Substitutions in a minibinder against a NUMOD1 domain protein

The chemical problem at this site was how to cover a long surface where greasy and charged side chains lay close together. Burying the greasy ones can pay well, but a charge stripped of its water needs a partner. The target was a NUMOD1 domain-containing DNA-binding protein from Ligilactobacillus salivarius, and the binder was a 68-residue minibinder with two helices joined by a loop. All structures and binding effects here were computed, not measured.

Target sequence: MELMEAIKSLERWRPIAEWDDHINELPKSLTTAWQMILEVRKPESVKTMVSQKDIKDMVEAIQDDVPPSTVFRWYKLNYTRKNAEILGIDDVVEEYYRRTKSFYVVDTETNEIKKFANRSELARYFNRNQTTISNYINADKNVWGTRKKIYSYTIFKQRKEFKA

Starting binder: SLAGLSPAQLALYLINQEQISEYIEKVKKFRKRIPGEDDLSDEEILAQMDEDAELEERYDSDDEEEQQ

Here is the predicted structure of the unmutated complex.
């Protein structure tokens, strides 16, 4: 559906001057047309808020493991996947979480901690399938048949757990 | 504060404290590149960190903010 077709569809429903007063009455059949108009506004706003130099500086900070939500705030950008895609840095954000999300296995008798990068490593370590392991992540109970518990944390999650 | 923590939880707390220290250092490093941004105290940086953490849940859920 092209933008002019979206506008025409909405005009058949109501004159443009009335749209703001009747948004709550928008038929479901026109939701796609309405979103097309809103998206025109949003992408242009984001592109004019940051320069290419700003984007480069954002990437460098995220690659140095500054959380992307913090970096987006510095540049007054809403932290959403859509905006990361518009800026062309969604892959940088995804790589950040791949690098920084950690899984910890705690032996509840010795208190030794082992770090794992992903669920596949956990599954191999416990000799369990990945679905079974996922049920134990942050459940605060021992993996069946073991004395070990699994935690998964980002820096923000750990901060919330241990804020003092 | 720490009194209810098991030894494993205490070890995770200490790991977290090291990560928090690195976060503060990196925030201070990169904020110097942004014009008009002056020094923040460590406490101010952590307060902003707490605000930023709330945004993490929205990143993957969203299409868009709820309209109007």

Each design was made from the best one so far, the current lead, and compared with it. Substitutions always refer to the binder.

The first design combined F30L and D52E, and I'd call it a heavy loser for predicted binding. In helix 1, F30 had rested against the target's E60, A61, D64, V66 and W74. In helix 2, D52 had hydrogen-bonded to target S69 and T70 and formed a salt bridge with R73. Leucine gave up the ring and glutamate lengthened the acid's reach, so either might have spoiled the fit. No reliable complex emerged, and the starting binder remained the current lead.

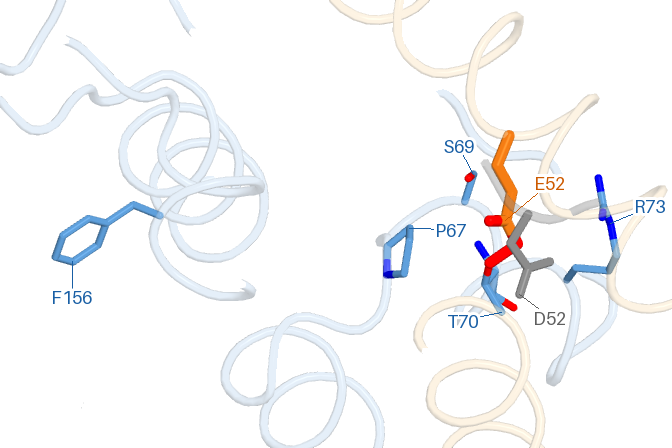
D52E near target S69, T70 and R73, with the old side chain in gray, the new one in orange and target residues in blue. Here and below, any dashes link polar atoms that lie close in one sampled model; the text goes by what most predictions agree on, which may be fewer bonds.

Applied to the current lead, R31K with A53D strongly disfavored binding in the prediction, leaving the binder's placement uncertain. R31 had touched target W74, near the like charge of R73, and lysine kept that charge. A53 had faced target F156, where aspartate may have been costly to bury beside a nonpolar ring.

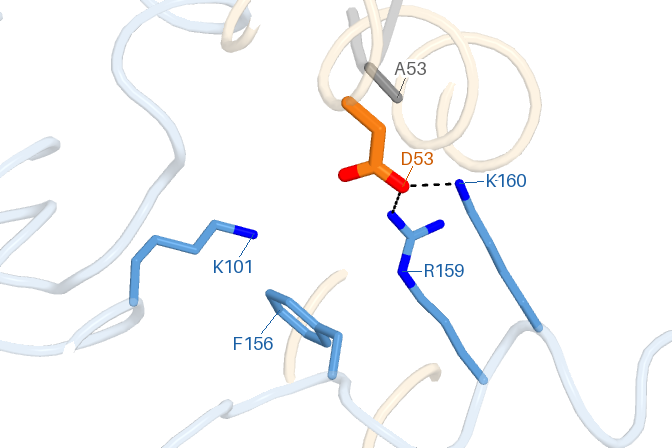
A53D near target F156, R159 and K160.

A8N, A11K and A53Y together produced predicted binding about equivalent to the current lead's. N8 kept alanine's contact with target V106 and added N111. Where A11 had only grazed target I113, K11 lay against it and hydrogen-bonded to the N111 backbone. Y53 extended from target F156 to K157 and K160. Elsewhere, salt bridges appeared, but the hydrogen bonds from binder Q48 to target R73 and binder D52 to target T70 disappeared. Gains and losses may have cancelled, and nothing was carried forward.

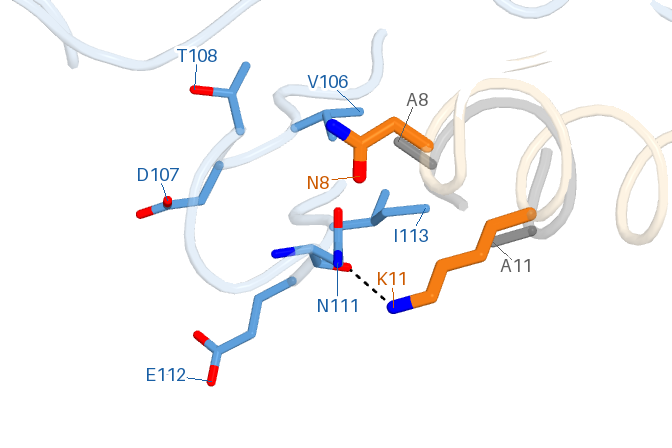
A8N and A11K near target V106, N111 and I113.

For Q19G with F30Q, the computed consequence for complex formation was a large loss, with no dependable binding mode. Glycine removed the side chain that had met target I155, and it tends to destabilize helices. Glutamine replaced the ring beside target V66 and W74 with a flexible polar group, plausibly a poor cover for that patch.

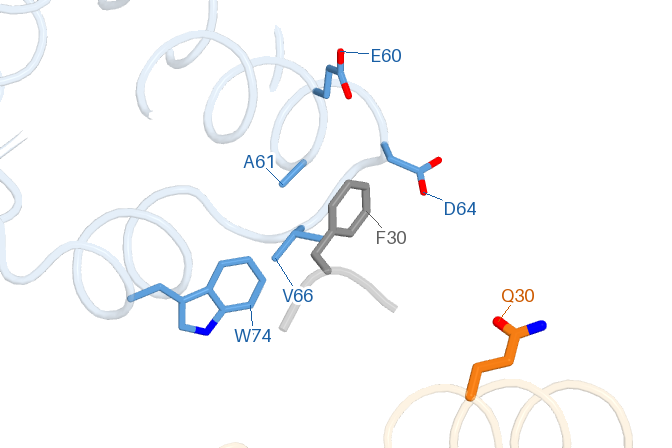
F30Q, laid onto the earlier pose, near target A61, D64, V66 and W74.

After A8L, Q19T and E64Q, the binder was predicted to hold the target about as tightly as the current lead did. L8 reached target Y151 as well as V106, T19 kept the contact with target I155, and binder position 64 had no steady partner in either form. Binder I15 gained target Y104, while L5 lost F162 and D52 lost its hydrogen bond to T70. Positions 8 and 19 looked accommodating, but the lead stayed unchanged.

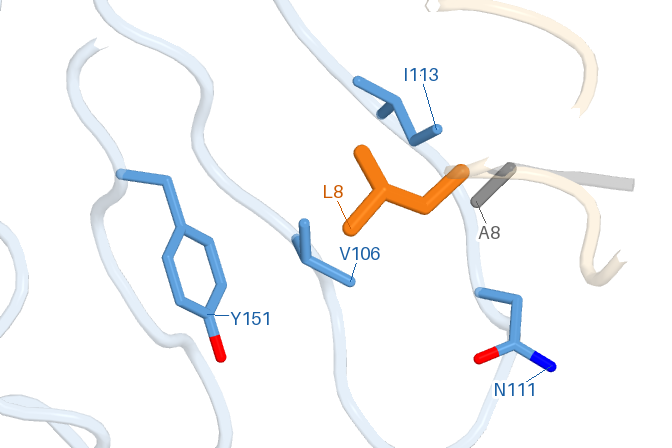
A8L near target V106 and Y151.

I'd call Y13W, E56R and E64K a big loser for predicted binding, with no trustworthy complex to inspect. Y13 had touched target F162, while binder E64 had no steady contact. E56 had hydrogen-bonded to target S69 and Y97, and arginine could not replace a carboxylate as an acceptor for those hydroxyls. That was my main suspect, though the bulkier tryptophan or the added positive charge could also have mattered.

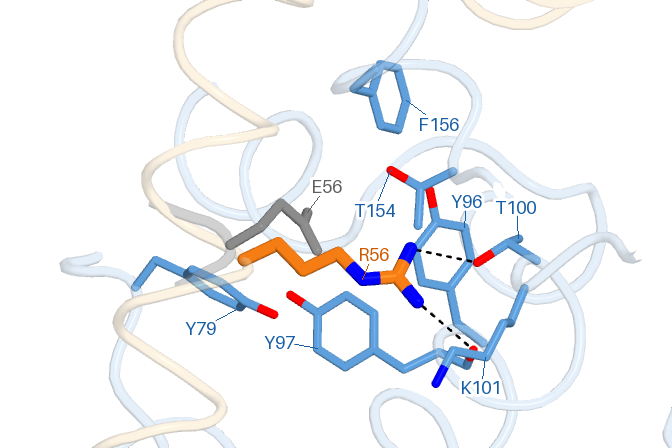
E56R near target Y97, K101 and F156.

Made on the current lead, V27I with L46N was predicted to disfavor binding sharply, and the binder found no convincing position. V27 had sat against target W74, where an extra carbon might have caused crowding. L46 had lain along target R159. Arginine's stem offers nonpolar surface, which the shorter, polar asparagine would probably have covered less well.

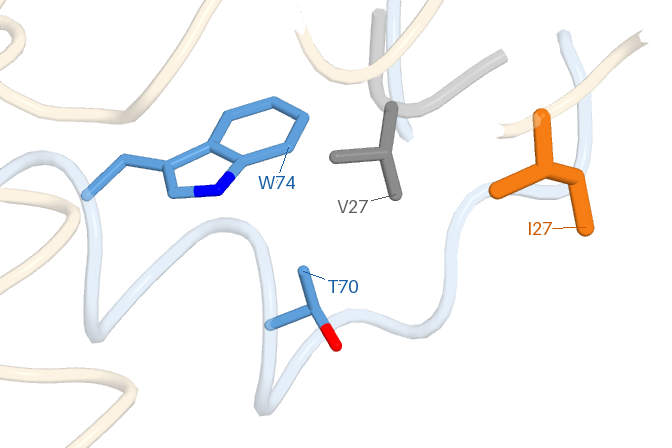
V27I, laid onto the earlier pose, near target T70 and W74.

Compared with the current lead, M49S plus D52T produced far looser predicted binding and no reliable structure. M49 had spanned target I155, F156 and R159, a reach that serine could not match. Threonine at 52 could still form hydrogen bonds but had no charge to pair with target R73. Both substitutions likely weakened the same stretch of helix 2.

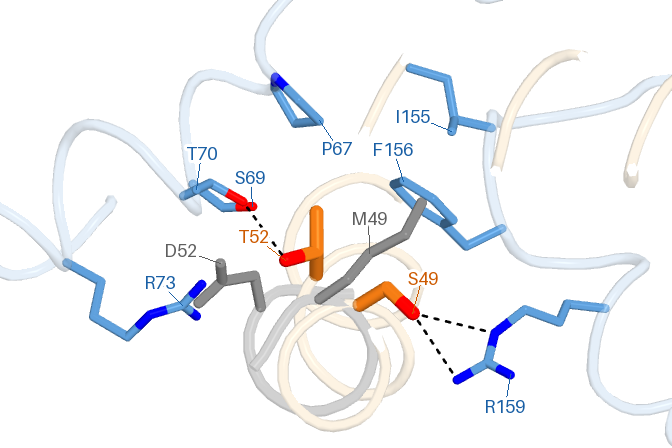
D52T and M49S near target T70, R73, I155 and F156.

The modelled consequence of Y23N, F30L and L55Q was a large loss in complex formation, with the arrangement unresolved. Y23 had covered target P67, T70 and I155 and hydrogen-bonded to T70, and L55 had met target Y79. Both became amides with less nonpolar surface. F30L had now appeared in two poor designs, though always with other plausible culprits.

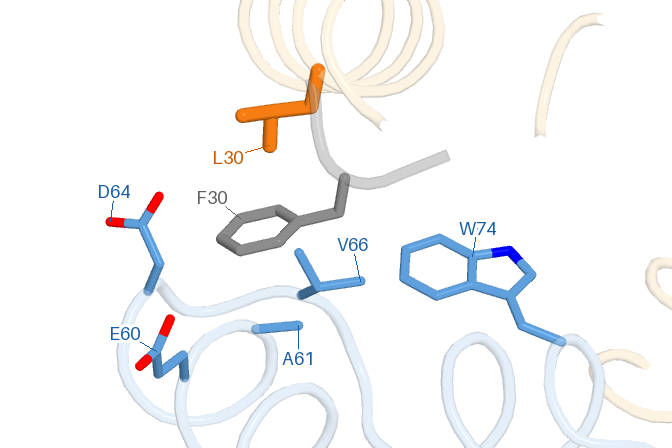
F30L, laid onto the earlier pose, near target A61, V66 and W74.

After R31I, R33L and L55I, the binder was expected to hold on far more loosely than the current lead, with no settled placement. Removing R31 would have relieved repulsion from target R73, but removing R33 forfeited salt bridges to target D57 and E60. Isoleucine also moved the branch point of the side chain facing target Y79. Extra hydrophobicity was apparently no substitute for matched charge and shape.

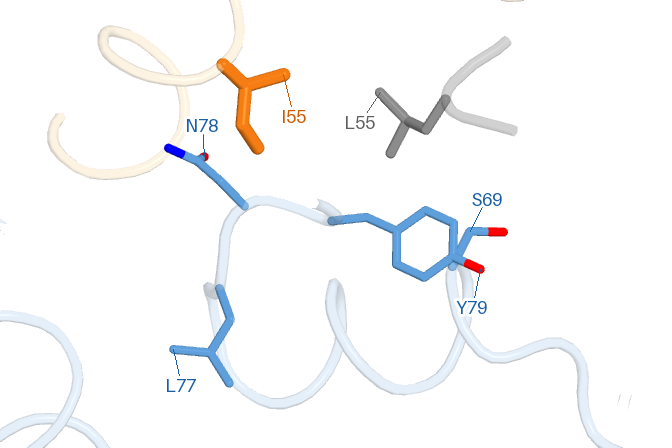
L55I, laid onto the earlier pose, near target S69 and Y79.

I'd call I20A, Y23W and R33Y a severe loser in predicted binding. Alanine shortened a side chain that had reached target I155 and R159, tryptophan lacked the hydroxyl of the tyrosine bonded to target T70, and Y33 could not form salt bridges with target D57 and E60. Without a credible complex, I could not separate these costs.

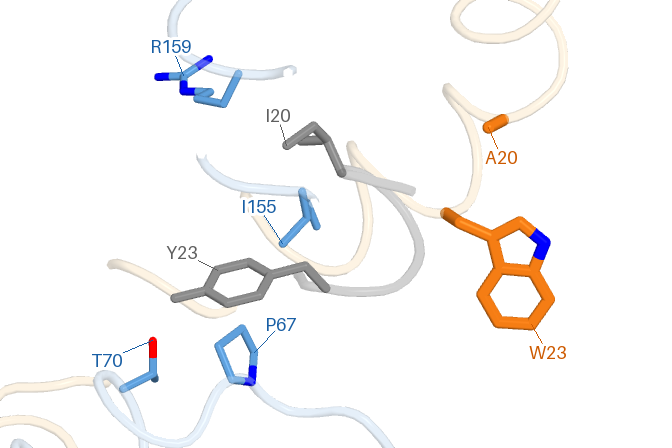
Y23W and I20A, laid onto the earlier pose, near target P67, T70 and I155.

Applied to the current lead, R31I with Y59E heavily disfavored computed binding and gave no dependable structure. Y59, late in helix 2, had nestled among target Y79, T80, R81, A84 and V93. Glutamate might have paired with R81, but probably could not replace that broad ring contact. R31I also altered the side chain beside target W74, so it may have shared the blame.

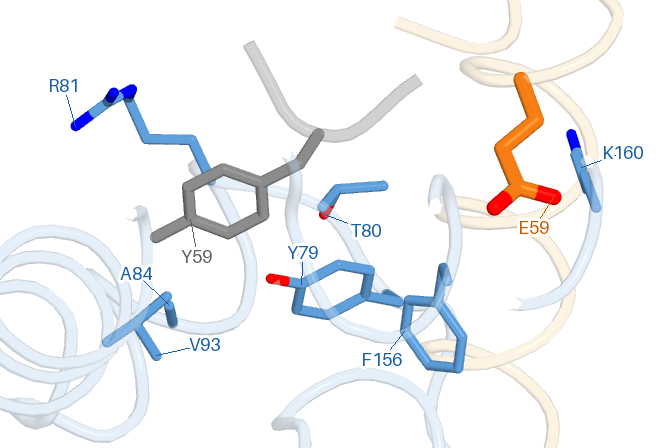
Y59E, laid onto the earlier pose, near target Y79, R81, A84 and V93.

Q19S, F30Y and Q48N, compared with the current lead, produced tighter predicted binding. Y30 kept the ring against target A61, V66 and W74, lost E60, and gained a hydrogen bond to D64. S19 still touched target I155, and N48 stayed against target R73, though without glutamine's hydrogen bond in this model. Binder K26 gained a salt bridge to target D64, binder A11 and I15 settled against I113, and R31 was no longer close to R73. A ring with a hydroxyl seemed well suited to a greasy patch edged by an acid, but no design isolated its contribution. All three substitutions were carried into the new lead.

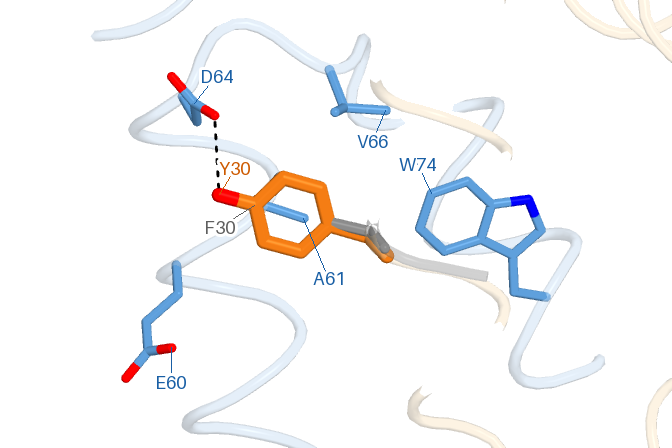
F30Y near target A61, D64, V66 and W74.

For I20F, E51Q and A53F, the predicted consequence was a large loss against this lead, and no reliable complex formed. Binder E51 had been making a salt bridge with target R73, which glutamine could not keep. Phenylalanine at 20 may have crowded target I155. A ring at 53, facing target F156, was a weaker suspect, since tyrosine had been tolerated there.

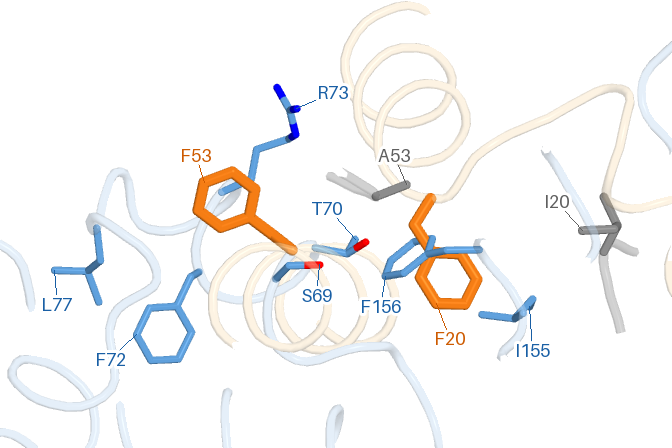
I20F and A53F, laid onto the earlier pose, near target R73, I155 and F156.

After K26M and K29E, the binder's predicted hold was far looser than the current lead's, and its position was uncertain. Both lysines had formed salt bridges with target D64, and K26 had also hydrogen-bonded to its backbone. Methionine removed one positive charge and glutamate reversed the other, likely turning local attraction into repulsion.

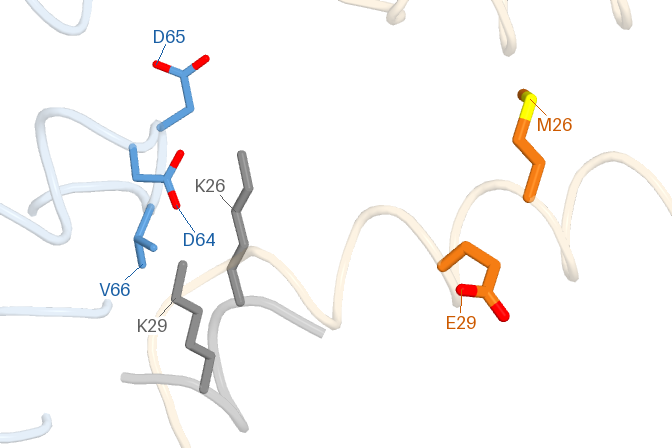
K26M and K29E, laid onto the earlier pose, near target D64, D65 and V66.

I'd call A8E with N16Y a winner for predicted binding. Early in helix 1, E8 kept target V106 and added T108. N16 had touched only target Q158, whereas Y16 also lay against R159 and F162 and hydrogen-bonded to R159. Binder D52 lost contact with target F156, and binder E54 lost a salt bridge to K160. The tyrosine's broader coverage was my preferred explanation, as other replacements at 8 had come in neutral designs, but E8 may have helped too. Both substitutions joined the lead.

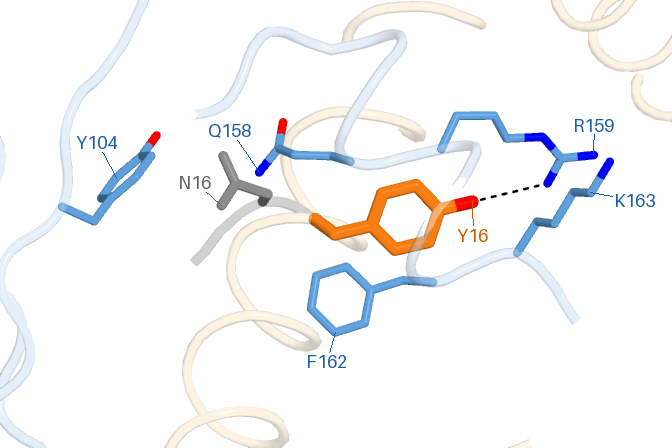
N16Y near target Q158, R159 and F162.

Applied to that lead, I34M with N48I disfavored binding in the prediction. In the loop, M34 kept isoleucine's contacts with target W74 and Y75. N48 had been hydrogen-bonding to target R73 in the lead's model, and I48 could only lean against it. Binder E37 also lost its salt bridge to target K76. New contacts, including a hydrogen bond from binder S19 to target Q158, apparently did not compensate, and the pair was dropped.

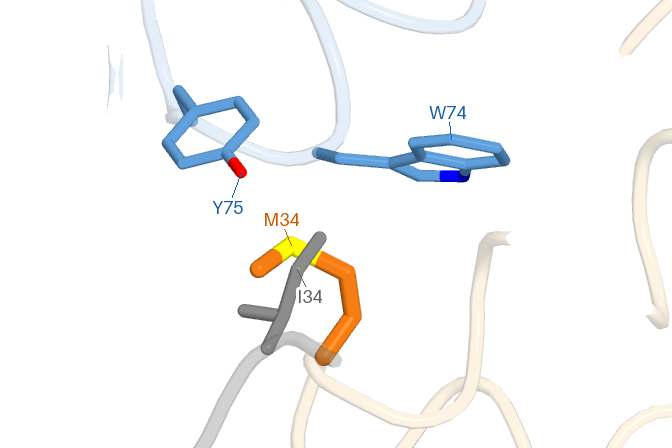
I34M near target W74 and Y75.

The best design overall therefore carried A8E, N16Y, Q19S, F30Y and Q48N. It had a confidently modelled interface and was predicted to bind far better than the starting binder.

Final binder: SLAGLSPEQLALYLIYQESISEYIEKVKKYRKRIPGEDDLSDEEILANMDEDAELEERYDSDDEEEQQ

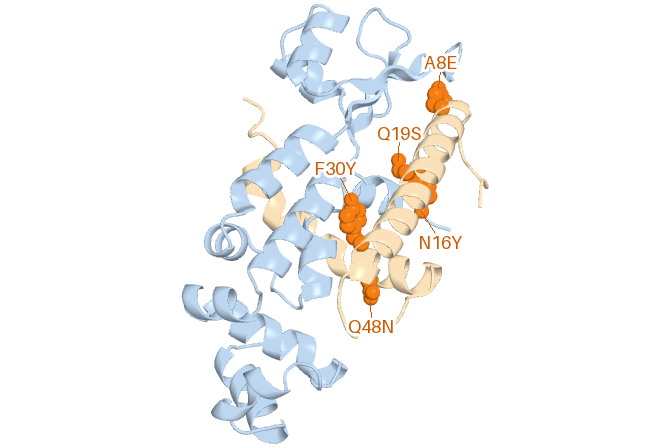
The whole final complex, with the target in pale blue, the binder in pale orange and side chains that differ from the start as orange spheres.

For this target, the predictions favored nonpolar contact backed by well-placed polar groups, though every design changed several positions, so single-residue preferences remained inferences. Tyrosines suited the mixed patches: binder Y16 at target R159 and F162, Y23 at P67 and T70, Y30 at D64, V66 and W74, and Y59 around Y79 and V93. Aliphatic side chains covered the rest, with binder L12 among target Y104, I113 and Y151, V27 and I34 at W74, I20 and M49 at I155, and L55 at Y79.

The predictions also favored matched charges and hydrogen bonds: binder K26 and K29 at target D64, R33 at E60, D50 at R159 and K163, E51, D52 and the polar N48 at R73, and E56 at S69 and Y97. Binder positions 8 and 19 accepted several side chains. The changes to avoid, judging by the designs predicted to bind worse, were losing the rings at 23, 30 or 59, trimming the nonpolar contacts, and neutralizing or reversing a paired charge.